Interviewer: What chemical problem does this site on the archaeal transcription elongation factor Spt4 pose?

Designer: It mixes greasy helix and loop side chains with charged ones, so a binder must cover hydrocarbon without stranding a charge. Every structure and binding outcome here is computed, not measured.

Interviewer: The target sequence is: MARRTSLVACKNCGTLVPRGSKVCPECGSTQFTENWSGMLVIIDPENSAIARELGIEKPVRKAILIGKKVMI

The starting nanobody is: QVQLQESGGGLVQPGGSLRLSCAASGLISSIKVVGWFRQAPGKEREFVAMILPVLNIADYADSVKGRFTISRDNGKNTVYLQMDSLKPEDTAVYYCAAASSLPALVDLPENYDSWGQGTQVTVSS

Backbone model:
């Protein structure tokens, strides 16, 4: 956890943004946490088997877990 | 609809090991999370471990970290719980469960929509 201090996760949708961000660009929430683990990055969902399995249709950078909550 | 069947339970001495299996059938493509829970007599069903099968990412209850390992079998619809360094307090009926919806708090039984019938693990002193 500690060494990923440059990114925080939106508590509502899991989107990872730089520390100090005020508003989540994806959902508009102002609630963020450093208590996240796992990062899923999909750049080209049309060519990603993982994106197909997860039903992801757009590029993402999200936390997988916030505490015990699986986000994605 | 998803069907889950546990196996591998039994009687073991403290410090021993068991490997539980959870075989899934039916609409297995809908499974997002597989979890293991346990229930001792007179207690509530308690979270043990979970795995995200697509990402192969796992998490554990604090009480079992370092002793239990959840995994999945490539090419098969089976999830395993390897239980090492067993203690009498691990005695319980162990259930596997599947959740088809995210996001979800994985340590809450109510977020799981399919359940196995359970397998007894008894650790005798």

Numbering runs sequentially along each chain, with no antibody scheme. How do the two meet?

Designer: The binder's CDR2 loop lies against target I50, E53, L54 and I64, while CDR3 follows target K68 to I72. Each step changes the binder and is compared with the parent sequence, the best design so far.

Interviewer: What does V106→P/D107→G do?

Designer: Predicted affinity is far lower, with no reliable pose. Both original CDR3 residues touch target K68, and V106 shares a backbone hydrogen bond with it. Proline lacks an amide hydrogen and glycine adds flexibility, so either might unsettle the loop.

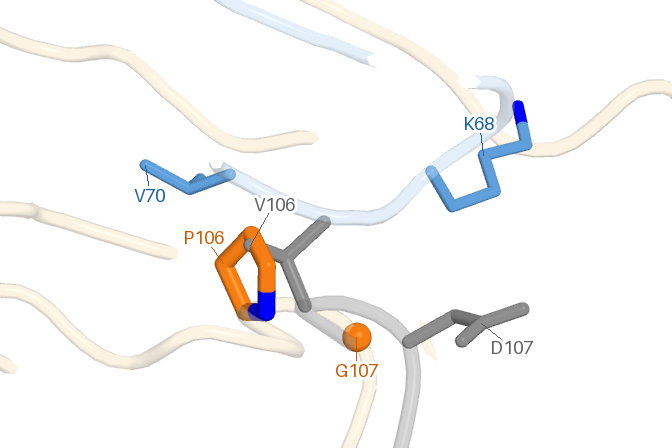
V106→P/D107→G beside target K68 and V70, with old side chains gray, new ones orange and the target blue. Only one of the repeated predictions is pictured each time, with dashes for its possible hydrogen bonds; a bond that most other predictions lack is treated as absent in the text.

Interviewer: And L52→K?

Designer: It is expected to hurt badly. In CDR2, L52 rests on target V70, whereas the lysine variant finds no convincing placement. Putting a charge in greasy surroundings is the likely cost.

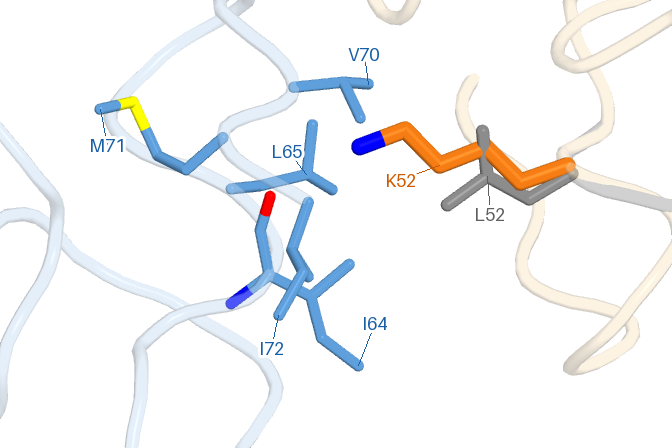
L52→K laid onto the parent's pose, near target I64, V70 and I72.

Interviewer: What about A104→Y/D107→Y?

Designer: That is computed to be highly unfavorable. A104 pairs its backbone with target V70, and D107 touches target K68. Two large rings may crowd this stretch, though with no dependable pose I cannot single out either.

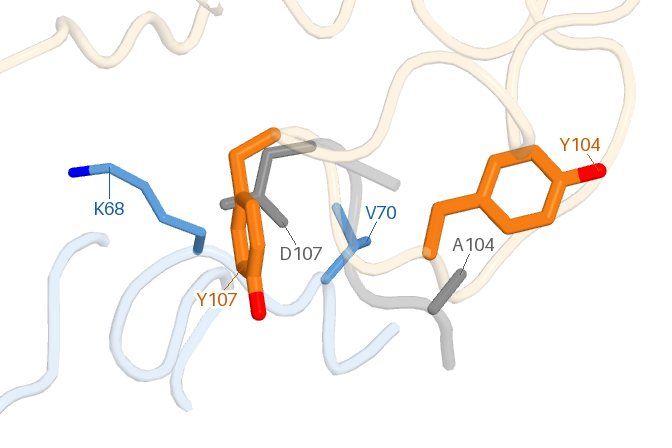
A104→Y/D107→Y with target K68 and V70.

Interviewer: How does V106→L fare?

Designer: Predicted affinity is lower. Valine fits against target K68 and V70, while leucine leaves the pose uncertain. A short side chain branching near the backbone may suit this extended segment better.

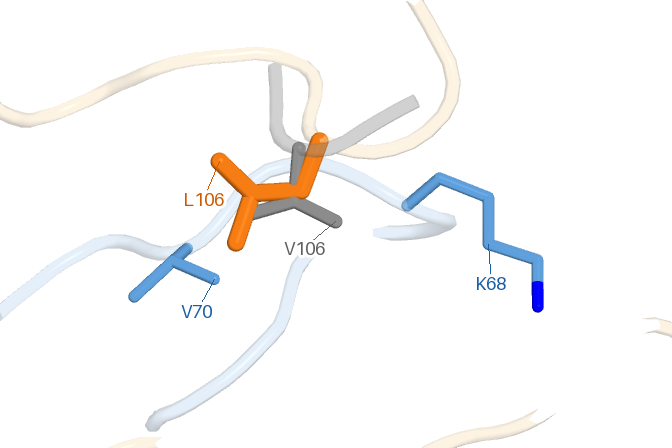
V106→L near target K68 and V70.

Interviewer: What comes of L52→M/L55→I?

Designer: The pair is about level by the score, so the parent sequence stays. M52 reaches target I64 as well as V70, but I55 keeps only target I64, giving up I50 and L54. Binder V54 also leaves the helix. Gains and losses may cancel.

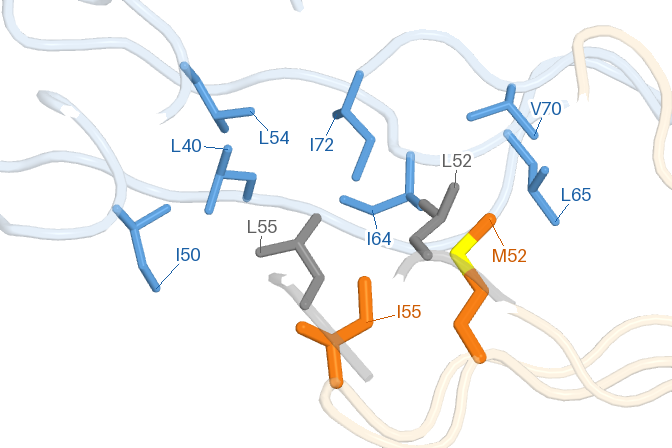
L52→M/L55→I among target I50, L54, I64 and V70.

Interviewer: And P103→A?

Designer: This is expected to be a much weaker binder. The proline lies against target K69 and M71, and alanine yields no trustworthy pose. The ring probably both supplies contact surface and holds CDR3 in shape.

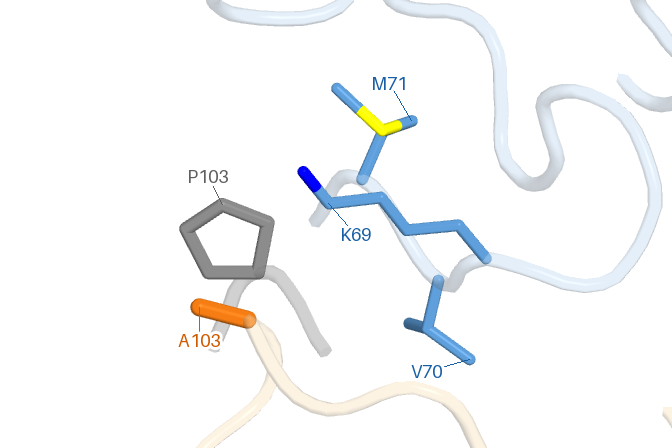
P103→A beside target K69, V70 and M71.

Interviewer: What happens with I57→Q/A58→T?

Designer: Predicted affinity is far higher, and this becomes the parent sequence. Q57 keeps isoleucine's contact with target I64 and adds L65, which T58 grazes where alanine had no steady contact. Binder D59 also settles against target K68. Glutamine's reach and polar tip may suit the edge of the greasy patch, but the two changes share the credit.

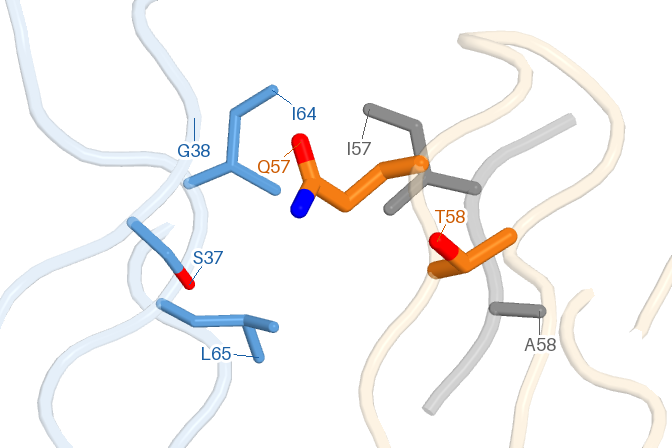
I57→Q/A58→T with target S37, G38, I64 and L65.

Interviewer: How about L55→Y?

Designer: Predicted affinity is essentially unchanged, so leucine stays. Tyrosine holds target I50 and I64 and trades target L54 for I72, while binder V54 loses target E53. The ring seems to fit without adding anything overall.

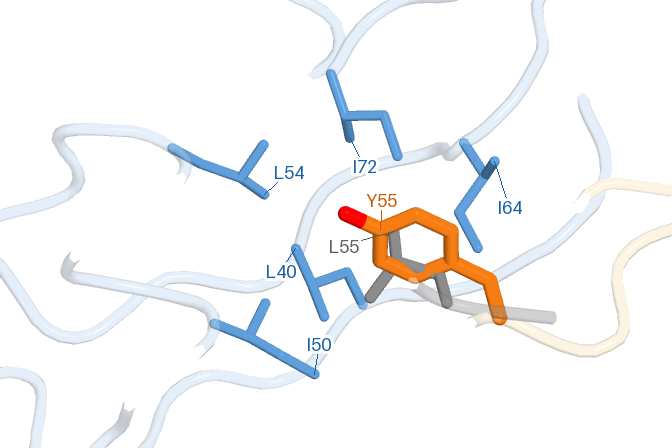
L55→Y among target I50, L54, I64 and I72.

Interviewer: And Q57→F/L102→W?

Designer: Together they are expected to hurt severely. Q57 lies on target I64 and L65, and CDR3's L102 on target I72, but the variant has no credible pose. Either aromatic might be too bulky.

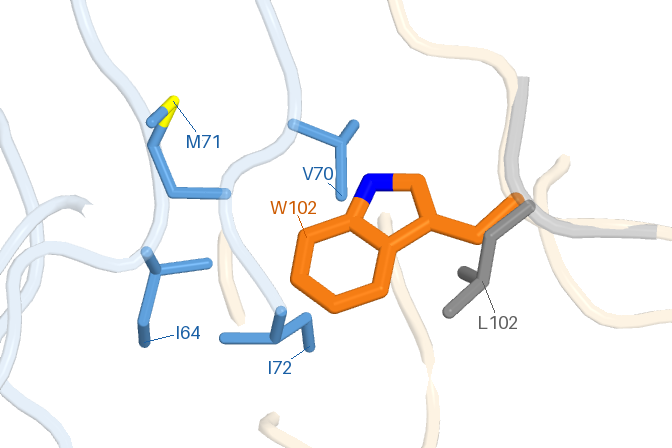
L102→W laid onto the parent's pose, near target V70, M71 and I72.

Interviewer: What does L105→Y do?

Designer: It is computed to be favorable and is carried forward. Leucine touches target K68 and K69, and tyrosine only K69. A flat ring can lie well along a lysine's hydrocarbon stem, though the contacts alone do not explain the gain.

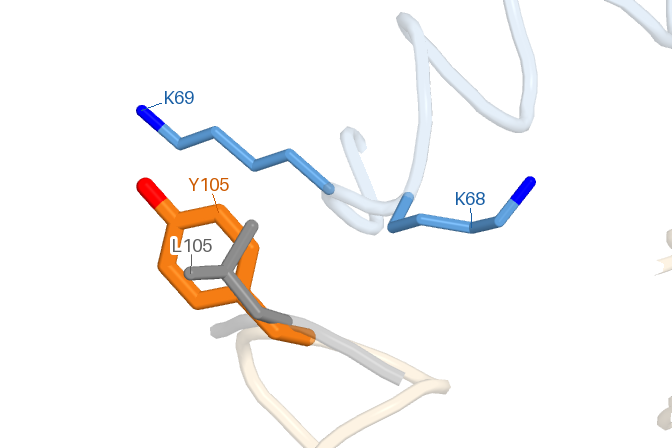
L105→Y beside target K68 and K69.

Interviewer: What about D59→Y/L102→K?

Designer: That variant is inferior by the score. Y59 adds target G67 but gives up aspartate's salt bridge to target K68, although binder D107 forms one instead. K102 brings a charge beside greasy target V70 and I72, and binder K32 loses its salt bridge to target E53. Either change could be responsible.

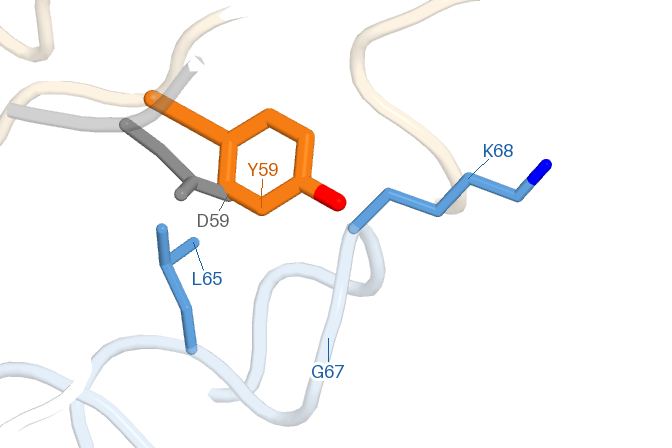
D59→Y with target L65, G67 and K68.

Interviewer: And L52→P/T58→S?

Designer: Predicted affinity is much lower. The originals only brush target I64 and L65, and their replacements make no lasting contact. Binder Q57 shifts to target G38, losing L65 and a hydrogen bond to S37, while binder L55 leaves target I50. Proline may distort CDR2, though serine could contribute.

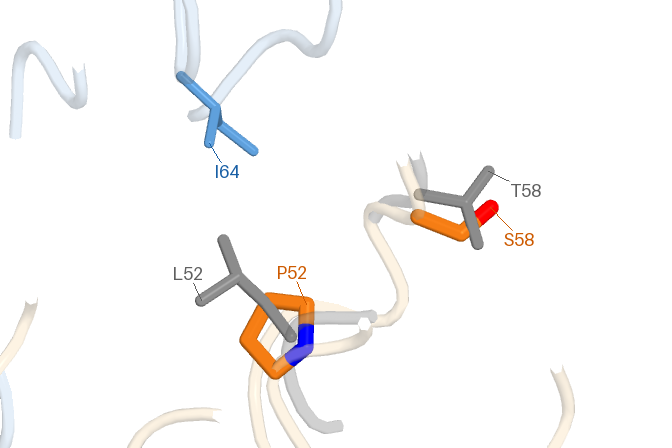
L52→P/T58→S near target I64.

Interviewer: What comes of V54→L/L55→V?

Designer: The pair is expected to help, and joins the parent sequence. Binder V54 touches only target E53, whereas leucine there also covers target I50 and L54. The smaller V55 keeps target I64 and swaps I50 for I72. The two appear to divide the greasy surface more effectively.

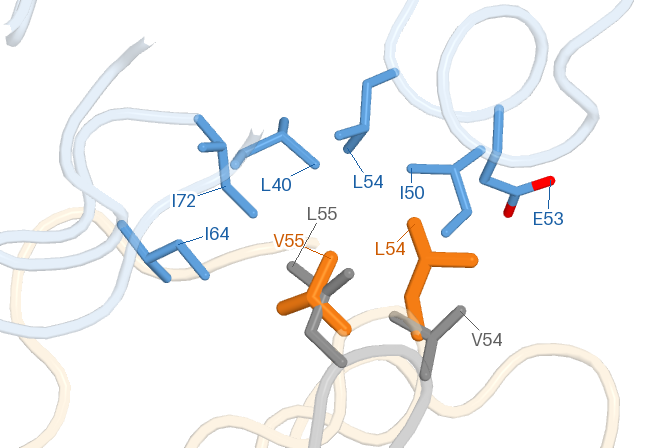
V54→L/L55→V among target I50, E53, L54, I64 and I72.

Interviewer: How does V55→W/V106→L fare?

Designer: It is far inferior by the score. W55 still meets target I64 and I72, and L106 keeps the backbone bond to target K68 while adding L65 and V70. Yet binder L54 loses all its helix contacts. Tryptophan may push it away, but V106→L is already unfavorable alone.

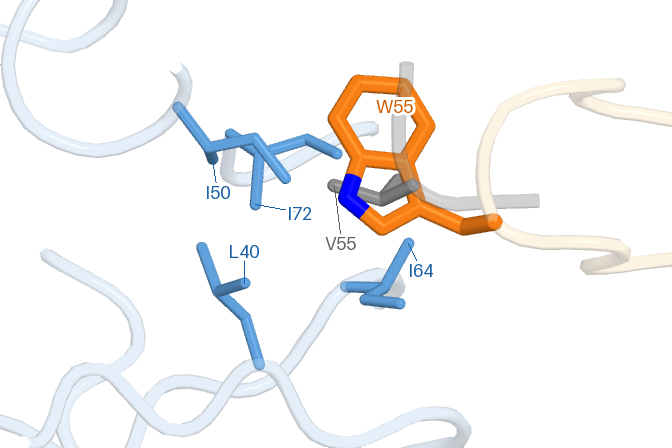
V55→W among target L40, I50, I64 and I72.

Interviewer: And L52→V/Q57→F?

Designer: This is expected to be a weaker binder. Position 52 merely shifts a light touch from target I64 to I72. F57 spreads over target S37, G38, I64 and L65 but cannot make glutamine's hydrogen bond to S37. Binder K32's salt bridge also disappears, so lost polar pairing may outweigh the wider coverage.

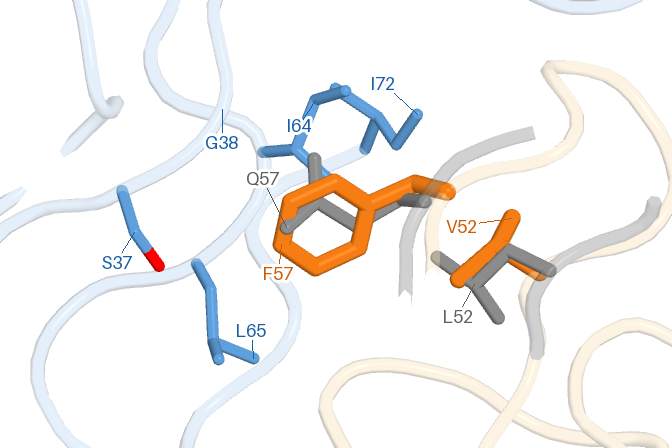
L52→V/Q57→F with target S37, G38, I64, L65 and I72.

Interviewer: What happens with D59→L/A104→D?

Designer: The effect is computed to be roughly neutral, and neither is kept. L59 still lies on target L65 and K68, and D104 preserves the backbone bond to target V70. Binder Q57 and Y60 lose hydrogen bonds, but binder D107 takes over the salt bridge to target K68, perhaps compensating.

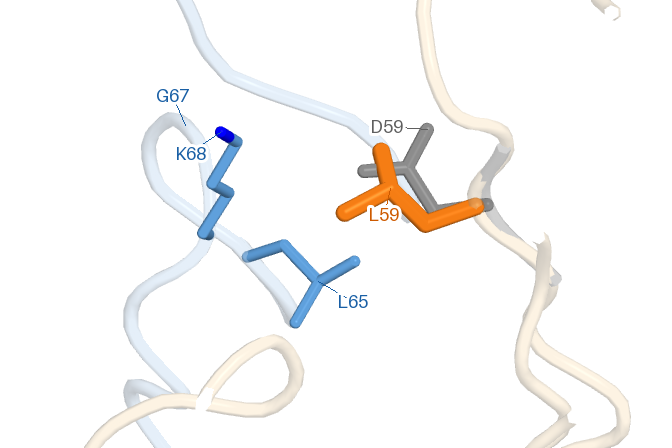
D59→L beside target L65, G67 and K68.

Interviewer: What about L54→V/Y105→D?

Designer: Predicted affinity is lower. Binder V54 retains only target E53, uncovering target I50 and L54. D105 just skims target K68 and K69, forming no salt bridge to replace the ring's contact. Both changes shed surface, which probably explains the decline.

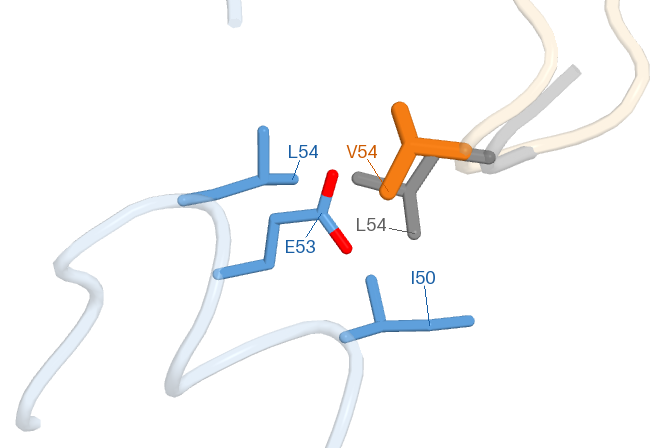
L54→V against target I50, E53 and L54.

Interviewer: Which design comes out best overall?

Designer: The one carrying V54→L/L55→V/I57→Q/A58→T/L105→Y. Its predicted affinity is far higher than the start's, and its interface is modelled with confidence.

Its sequence is: QVQLQESGGGLVQPGGSLRLSCAASGLISSIKVVGWFRQAPGKEREFVAMILPLVNQTDYADSVKGRFTISRDNGKNTVYLQMDSLKPEDTAVYYCAAASSLPAYVDLPENYDSWGQGTQVTVSS

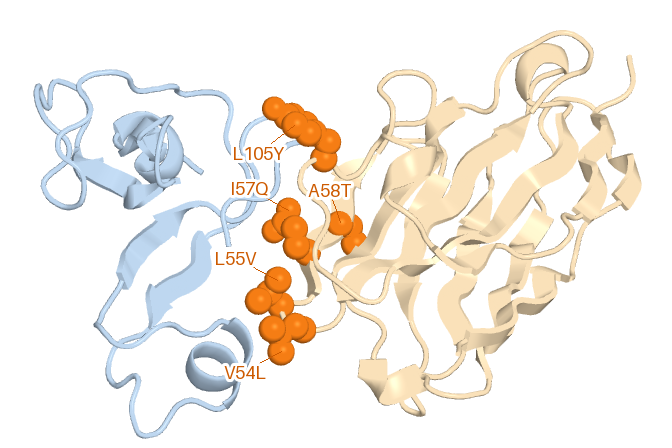
The final complex, with the target pale blue, the binder pale orange and side chains that differ from the start as orange spheres.

Interviewer: So what does this target want from a binder?

Designer: In CDR2, the predictions favor moderate hydrophobic side chains: leucine at 54 over target I50, E53 and L54, and valine at 55 on target I64 and I72. Beside them, they favor Q57, introduced together with T58, covering target L65 and hydrogen bonding to target S37.

In CDR3, they favor backbone pairing from binder 104 and 106 to target V70 and K68, with proline at 103, valine at 106, leucine at 102 on target I72, and tyrosine at 105 along target K69. Target K68 is a hub, also met by binder F47, Y60, D107 and a salt bridge from D59, whose role D107 may be able to assume. Binder K32 pairs with target E53.

The clearest things to avoid are lysine at 52, alanine at 103 and leucine at 106. Prolines at 52 or 106, phenylalanine at 57 and tryptophans at 55 or 102 are also suspect, though each appears only alongside another change.